Engineer: How does a nanobody grip a site where aromatic and acidic side chains on strands lie beside loops rich in small and polar residues? The target is a DUF3224 domain-containing protein from Pseudonocardiaceae.

Target sequence: MSTNSYTVTSWDEHVVAGSDTGPHYAHAHATSTYRGVIEGTASVDYLLYYDEATAHGGQRAPGYERVEGSVAGRSGTFVLRHDVAYTANGISDRFTVVPGSATGELAGLEGSGTAASANETVPYTFDYHLPEGGTDSVDPRGGA

Starting nanobody: EVQLVESGGGLVQAGGSLRLSCVASGIRIAFGVYAWYRQPPGNERDWVATIAAGSTNYADSVKGRFTVSRDNAKNTLYLQMNSLEPEDTATYYCWDLVRRIWGQGTLVTVSS

In silico complex, binder last:
């Protein structure tokens, strides 16, 4: 039994507009490994807004994340839409499954979750629904 | 590439003081959220302090003894540690909360 968590494994960021000495926004491309009810690897793209006056938690960043792996033992891919903030208390993220994005055994996946942590390993919640007809078993082959 | 490099650790007697530095490159520390963590020998990393533009926050165990600050012109984060106790012995790390990047750490040993 695994604790629901993820760890970021890479982060590439560059300024899109503005100046690195003043207000600006940046595109970040990151990769992660998921464990728990979600198992697999993912990549996410965020747009991050920075300024000196609101660096504390005021700016929520949008992102889209594509996950490859499984949910509750069912294999496929799906997309999460993120709304993340960074504060003196750490990361605070809300995310939802993009309707219609799931493939394979995950077709029809719906769900939402949260993540909050100041640590490298981030625990998450994920409340999900999978369509009837595939909910009771795990495919040990993983697809071939 | 964003890098964080800590320095200023060493051996100090109980009751003493140290100032740790974390120099950033590839990013400006004026923007974002930064923290200090410490890892006692054989234990997990523990949060120590966080600094954002308008606020600081501290673990209860260090309040009144430790002060986090930053010098934007030098692109450097500081941790001033006063009234050190043996239980403060740890490797101290700076952390970029947004980019999820750790520094390499600097060892602080407090002898009794």
């Amino acid at each position: 039994m695994s604790t629901n968590s993820y760890t970021v494994t890479s982060w590439d960021e560059h300024v899109v507009a503005g100046s690195d000495t003043g207000p600006h926004y940046a595109h970040a491309h990151a990769t992660s490994t998921y464990r728990g009810v979600i198992e697999g690897t993912a990549s996410v793209d965020y747009l991050l807004y920075y300024d000196e006056a609101t660096a504390h938690g005021g700016q929520r960043a949008p992102g889209y994340e594509r996950v490859e792996g499984s949910v509750a033992g069912r294999s496929g891919t799906f997309v999460l839409r993120h709304d993340v903030a960074y504060t003196a208390n750490g990361i605070s993220d809300r995310f939802t499954v993009v309707p219609g994005s799931a493939t394979g055994e995950l077709a029809g996946l719906e769900g939402s979750g949260t993540a909050a942590s100041a640590n490298e390993t981030v625990p998450y919640t994920f409340d999900y629904h999978l369509p009837e007809g595939g909910t009771d078993s795990v495919d040990p082959r993983g697809g071939a | 590439e964003v890098q964080l490099v800590e320095s200023g650790g060493g051996l100090v007697q109980a009751g003493g003081s140290l100032r740790l530095s974390c120099v950033a490159s590839g990013i400006r520390i004026a923007f974002g959220v930064y923290a200090w963590y410490r890892q006692p020998p054989g234990n997990e990393r523990d949060w120590v302090a966080t600094i954002a533009a308008g606020s600081t926050n501290y673990a209860d165990s260090v309040k009144g003894r430790f002060t986090v600050s930053r010098d934007n012109a030098k692109n450097t984060l500081y941790l001033q540690m006063n009234s050190l106790e043996p239980e403060d012995t740890a490797t101290y790390y700076c952390w970029d909360l947004v980019r999820r990047i750790w520094g390499q750490g600097t060892l602080v040993t407090v002898s009794s």

Analyst: It has to cover nonpolar surface while giving buried polar groups a partner. All structures here are models, and the binding effects estimated from them have no experimental confirmation. Numbering is sequential along each chain, not an antibody scheme.

Engineer: The first mutant has G32->A and R99->V. The binder's G32 grazes target Y50, while R99 in CDR3 lies against target W11, salt-bridges to E13 and hydrogen-bonds to Y50. What happens?

Analyst: Predicted affinity falls sharply, and no reliable binding mode emerges. Valine cannot supply arginine's polar bonds, a plausible cause, though G32->A may contribute.

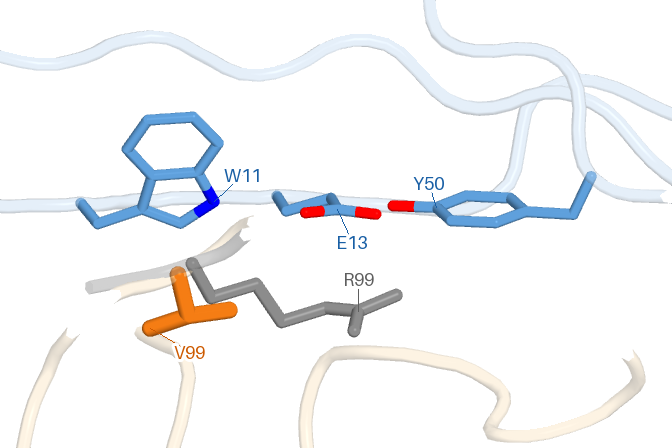
R99->V near target W11, E13 and Y50, with the old side chain gray, the new one orange and target residues blue. Here and below, any dashes link polar atoms that lie close in one sampled model; some don't hold up in repeat predictions, and the text doesn't count them.

Engineer: What about F31->V with R99->Y? In CDR1, F31 nestles among target T21, G22, H24, Y50, D51 and E52.

Analyst: The pair is predicted to be severely damaging, leaving the binder's placement uncertain. Both loops probably lose a foothold.

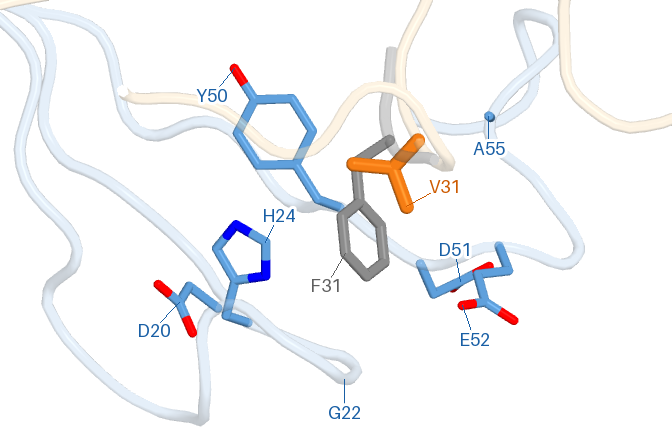
F31->V, overlaid on the earlier pose, near target H24, Y50 and E52.

Engineer: And R99->M with S55->A, where the CDR2 serine just brushes target A88?

Analyst: They are predicted to destabilize the complex. M99 still meets target W11 and E13, but without the salt bridge or the bond to Y50, suggesting that reach alone is insufficient.

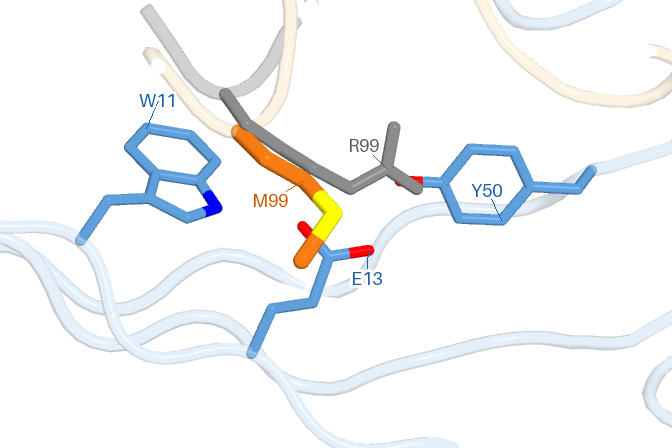
R99->M beside target W11, E13 and Y50.

Engineer: What does R99->Y do alone, replacing the partner of target E13?

Analyst: Predicted affinity drops steeply, with no trustworthy pose. This change is enough by itself, perhaps because a rigid, neutral ring cannot imitate a flexible cation.

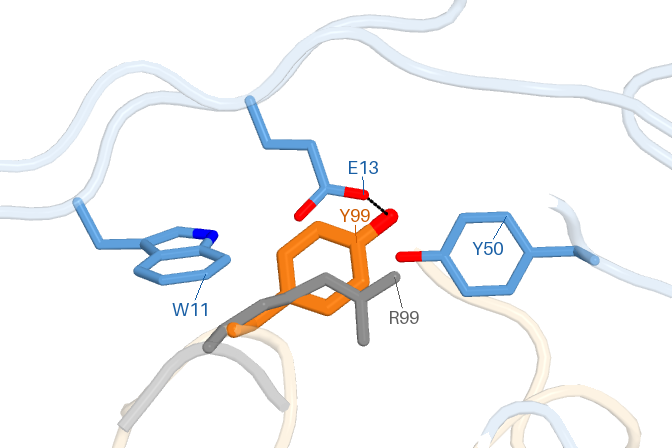
R99->Y beside target W11, E13 and Y50.

Engineer: Suppose F31->T joins R99->F, changing two neighbors of target Y50.

Analyst: That is predicted to destabilize the complex greatly, and the pose is unresolved. Threonine presumably covers less surface at 31, and phenylalanine brings no charge to 99.

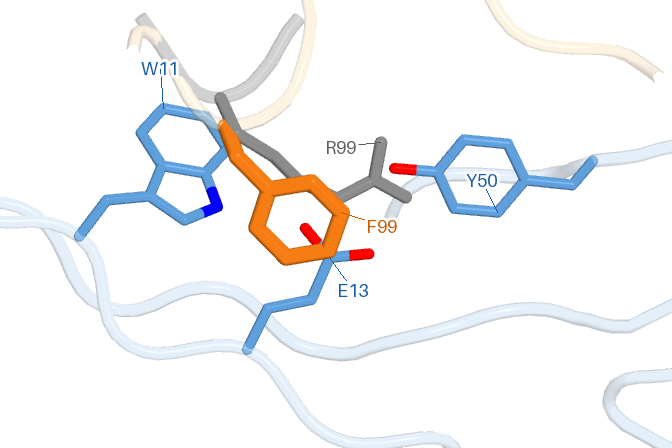
R99->F, overlaid on the earlier pose, near target W11, E13 and Y50.

Engineer: Within CDR1, how about I27->N and F31->I? Unlike F31, I27 has no lasting target contact.

Analyst: Predicted affinity falls. I31 retains only target Y50, so a branched chain seems a poor substitute for the broad ring, although N27 could share the blame.

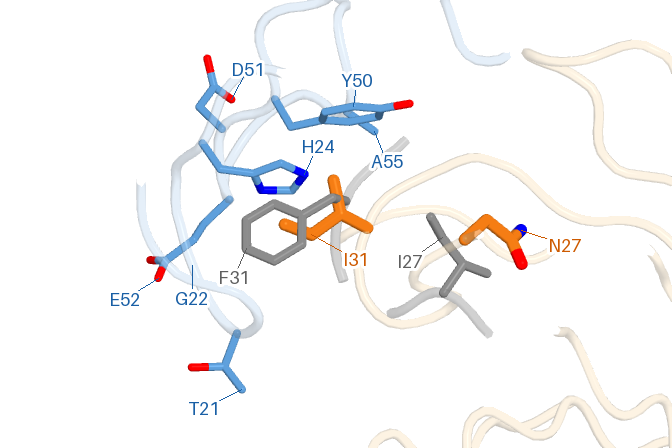
F31->I and I27->N, with target H24, Y50 and E52.

Engineer: In CDR3, L97 touches target G90 and A118, and V98 touches Y86. What of L97->F with V98->I?

Analyst: The pair is predicted to be tolerated, without clear gain. F97 meets target A88 and G90, and I98 keeps Y86. New bonds from the binder's N-terminus may offset weakened CDR2 contacts. The start remains the best design so far.

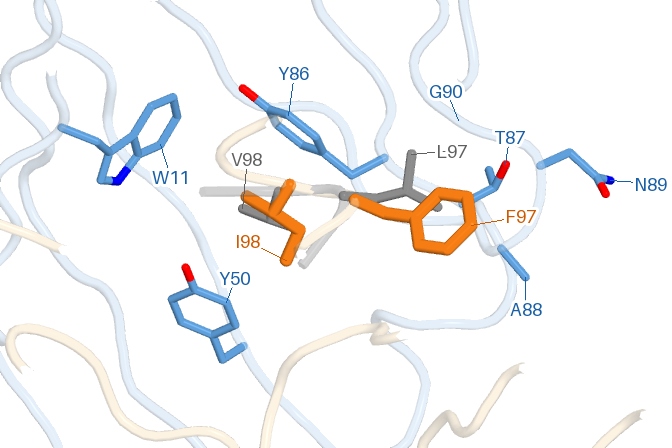
L97->F and V98->I near target Y86, A88 and G90.

Engineer: And F31->L with R100->G? R100 in CDR3 rests against target V8.

Analyst: A large fall in affinity is predicted, with no dependable pose. Losing the ring or loosening CDR3 with glycine could each be responsible.

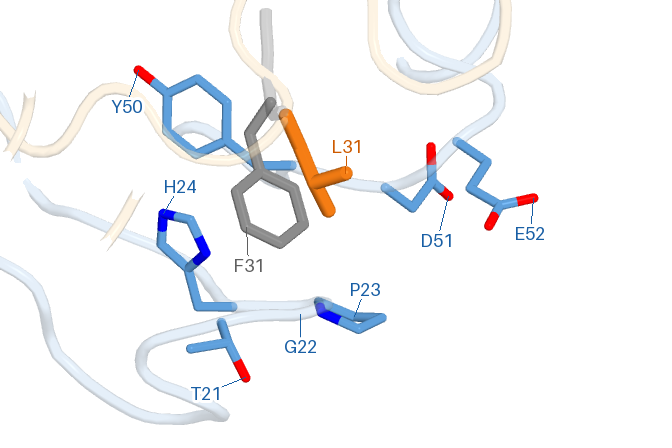
F31->L among target H24, Y50 and E52.

Engineer: How does I27->V fare, at that CDR1 position without a steady partner?

Analyst: It is predicted to be advantageous, and this becomes the best design so far. V27 has no steady partner either, and binder W95 loses its hydrogen bond to the target's A118 backbone, so contacts do not explain the gain.

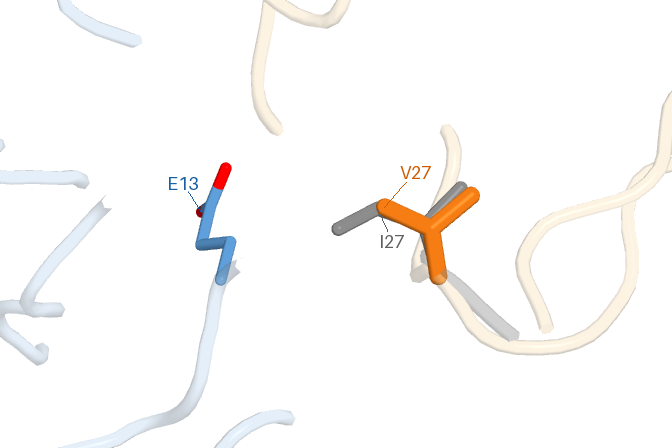
I27->V with target E13.

Engineer: On that background, consider T50->I and L97->F. Binder T50 in CDR2 touches target A88, and L97 now meets Y86 and G90.

Analyst: This mutant is predicted to be damaging. I50 keeps target A88, while F97 trades Y86 for A118. The ring may fit poorly, but the two effects are not separated.

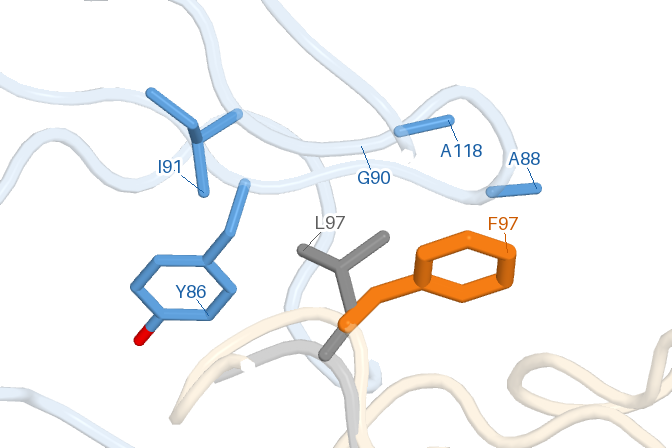
L97->F near target Y86, G90 and A118.

Engineer: What about R99->Q with N57->G? N57 in CDR2 touches target A88 and hydrogen-bonds to N89.

Analyst: Predicted affinity plunges, and no convincing arrangement appears. Glutamine can hydrogen-bond but lacks charge, and glycine removes the amide at 57, so both losses may matter.

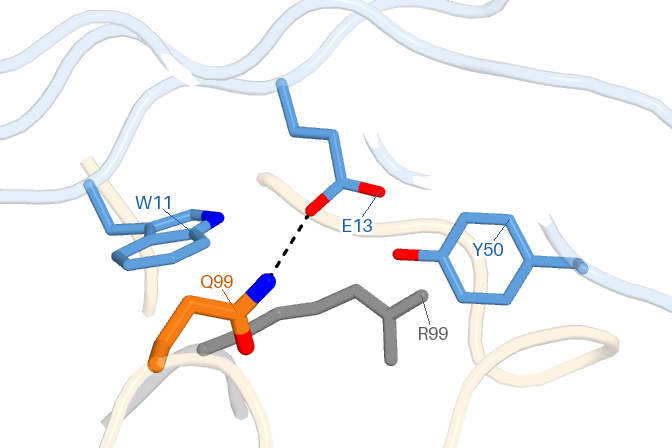
R99->Q beside target W11, E13 and Y50.

Engineer: Then R99->K with R28->L, where the CDR1 arginine leans on target D20?

Analyst: Together they are predicted to destabilize the complex. K99 preserves the salt bridge to target E13 and the bond to Y50, while L28 only skims D20 and T21. The cost may lie at 28, or in losing arginine's flat end group at 99.

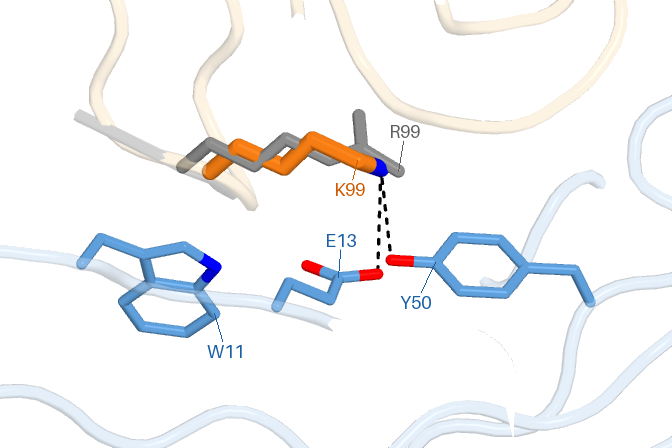
R99->K beside target W11, E13 and Y50.

Engineer: Binder A52 in CDR2 sits against target A88. What does A52->G do?

Analyst: Predicted affinity falls. G52 makes no persistent contact, so alanine's methyl probably supplies useful packing or steadies the loop.

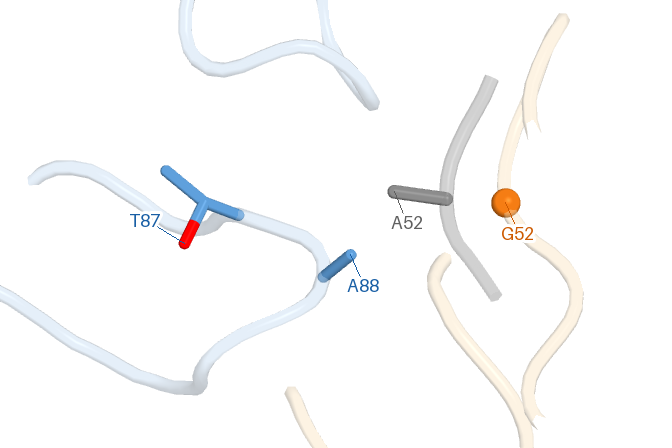
A52->G near target T87 and A88.

Engineer: And I29->V with V98->I? I29 in CDR1 has no regular target partner, and V98 touches target W11 and Y86.

Analyst: They are predicted to stabilize the complex, and both join V27 in the best design so far. I98 keeps the same aromatic partners and may fill the space between them better, but neither change can be credited alone.

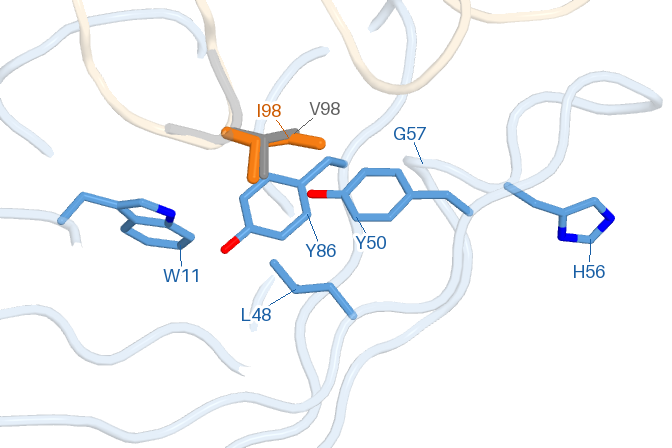
V98->I near target W11, L48 and Y86.

Engineer: From there, what about L97->F alone? The leucine now contacts target G90 and I91.

Analyst: It is predicted to be damaging. F97 lies along target A88, N89 and G90, the pose shifts, and binder A30 and F31 lose target E52. The ring seems to displace other contacts, a cost perhaps masked in its earlier pairing with V98->I.

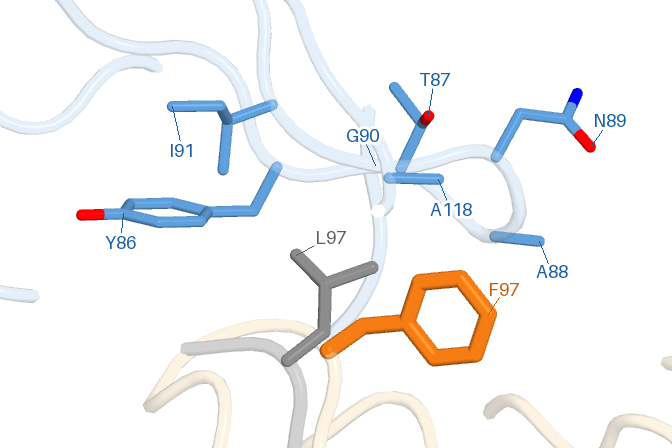
L97->F near target A88, N89, G90 and I91.

Engineer: How about A30->K and R100->H? A30 in CDR1 touches target E52, and R100 touches V8.

Analyst: Predicted affinity rises, and both changes are carried forward. K30 salt-bridges to target E52 and hydrogen-bonds to the T21 backbone, while H100 keeps V8 and adds W11. Charge pairing, ring packing or both may account for the gain.

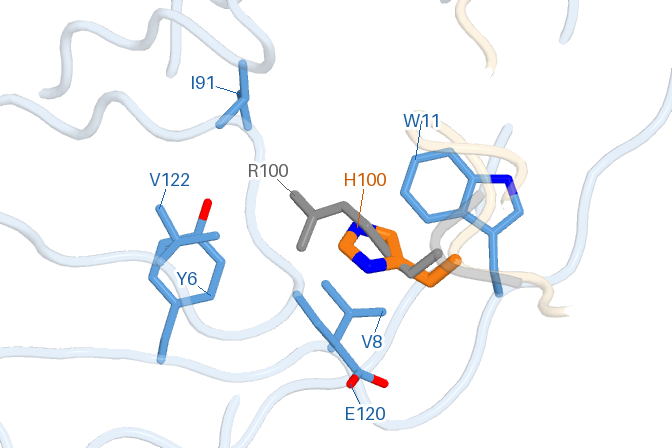
R100->H near target V8 and W11.

Engineer: What about V33->Y with I98->V? V33 in CDR1 rests on target Y86 and T87, and I98 on W11 and Y86.

Analyst: They are predicted to destabilize the complex severely. Y33 leaves target Y86 for H56 and A88, and V98 loses W11. The binder shifts, and its framework Y37 loses hydrogen bonds to target A118 and N119. Tyrosine's bulk may drive this, though it is not isolated.

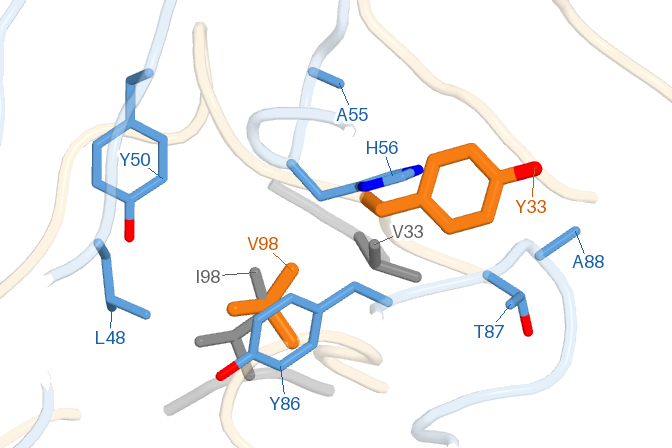
V33->Y and I98->V near target H56, Y86, T87 and A88.

Engineer: Which design comes out best overall?

Analyst: The one carrying I27->V, I29->V, A30->K, V98->I and R100->H, which is predicted to bind far better than the start.

Its sequence: EVQLVESGGGLVQAGGSLRLSCVASGVRVKFGVYAWYRQPPGNERDWVATIAAGSTNYADSVKGRFTVSRDNAKNTLYLQMNSLEPEDTATYYCWDLIRHIWGQGTLVTVSS

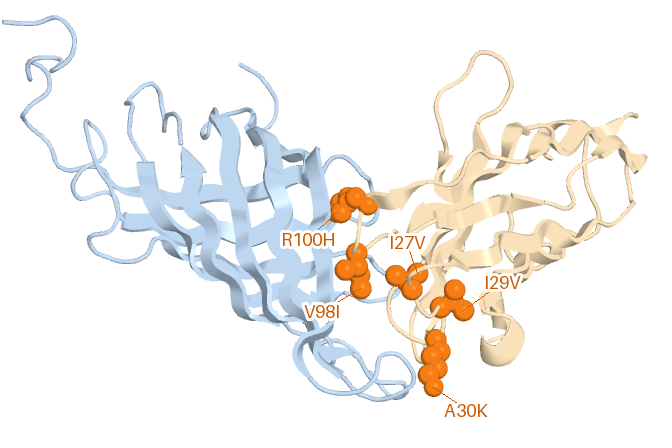
The final complex, with the target pale blue, the binder pale orange and side chains differing from the start as orange spheres.

Engineer: So what does this target want from a binder?

Analyst: The predictions favor arginine at 99, pairing with target E13 beside W11 and Y50, and phenylalanine at 31, spanning the patch around target H24 and Y50. Lysine at 30 facing target E52 and histidine at 100 against V8 and W11 are favored as a pair.

Around the target's Y86 to G90 stretch, they favor modest side chains: binder V33, T50, A52, L97 and I98, with N57 bonding to target N89. Binder Y37, W95 and W102 cover the target's A118 to E120 loop. Valines at 27 and 29 belong to the favored design without an evident contact role.

They argue against removing the charge at 99, putting glycine at 52 or putting phenylalanine at 97. On the weaker evidence of paired changes, they also discourage losing the ring at 31 or adding one at 33.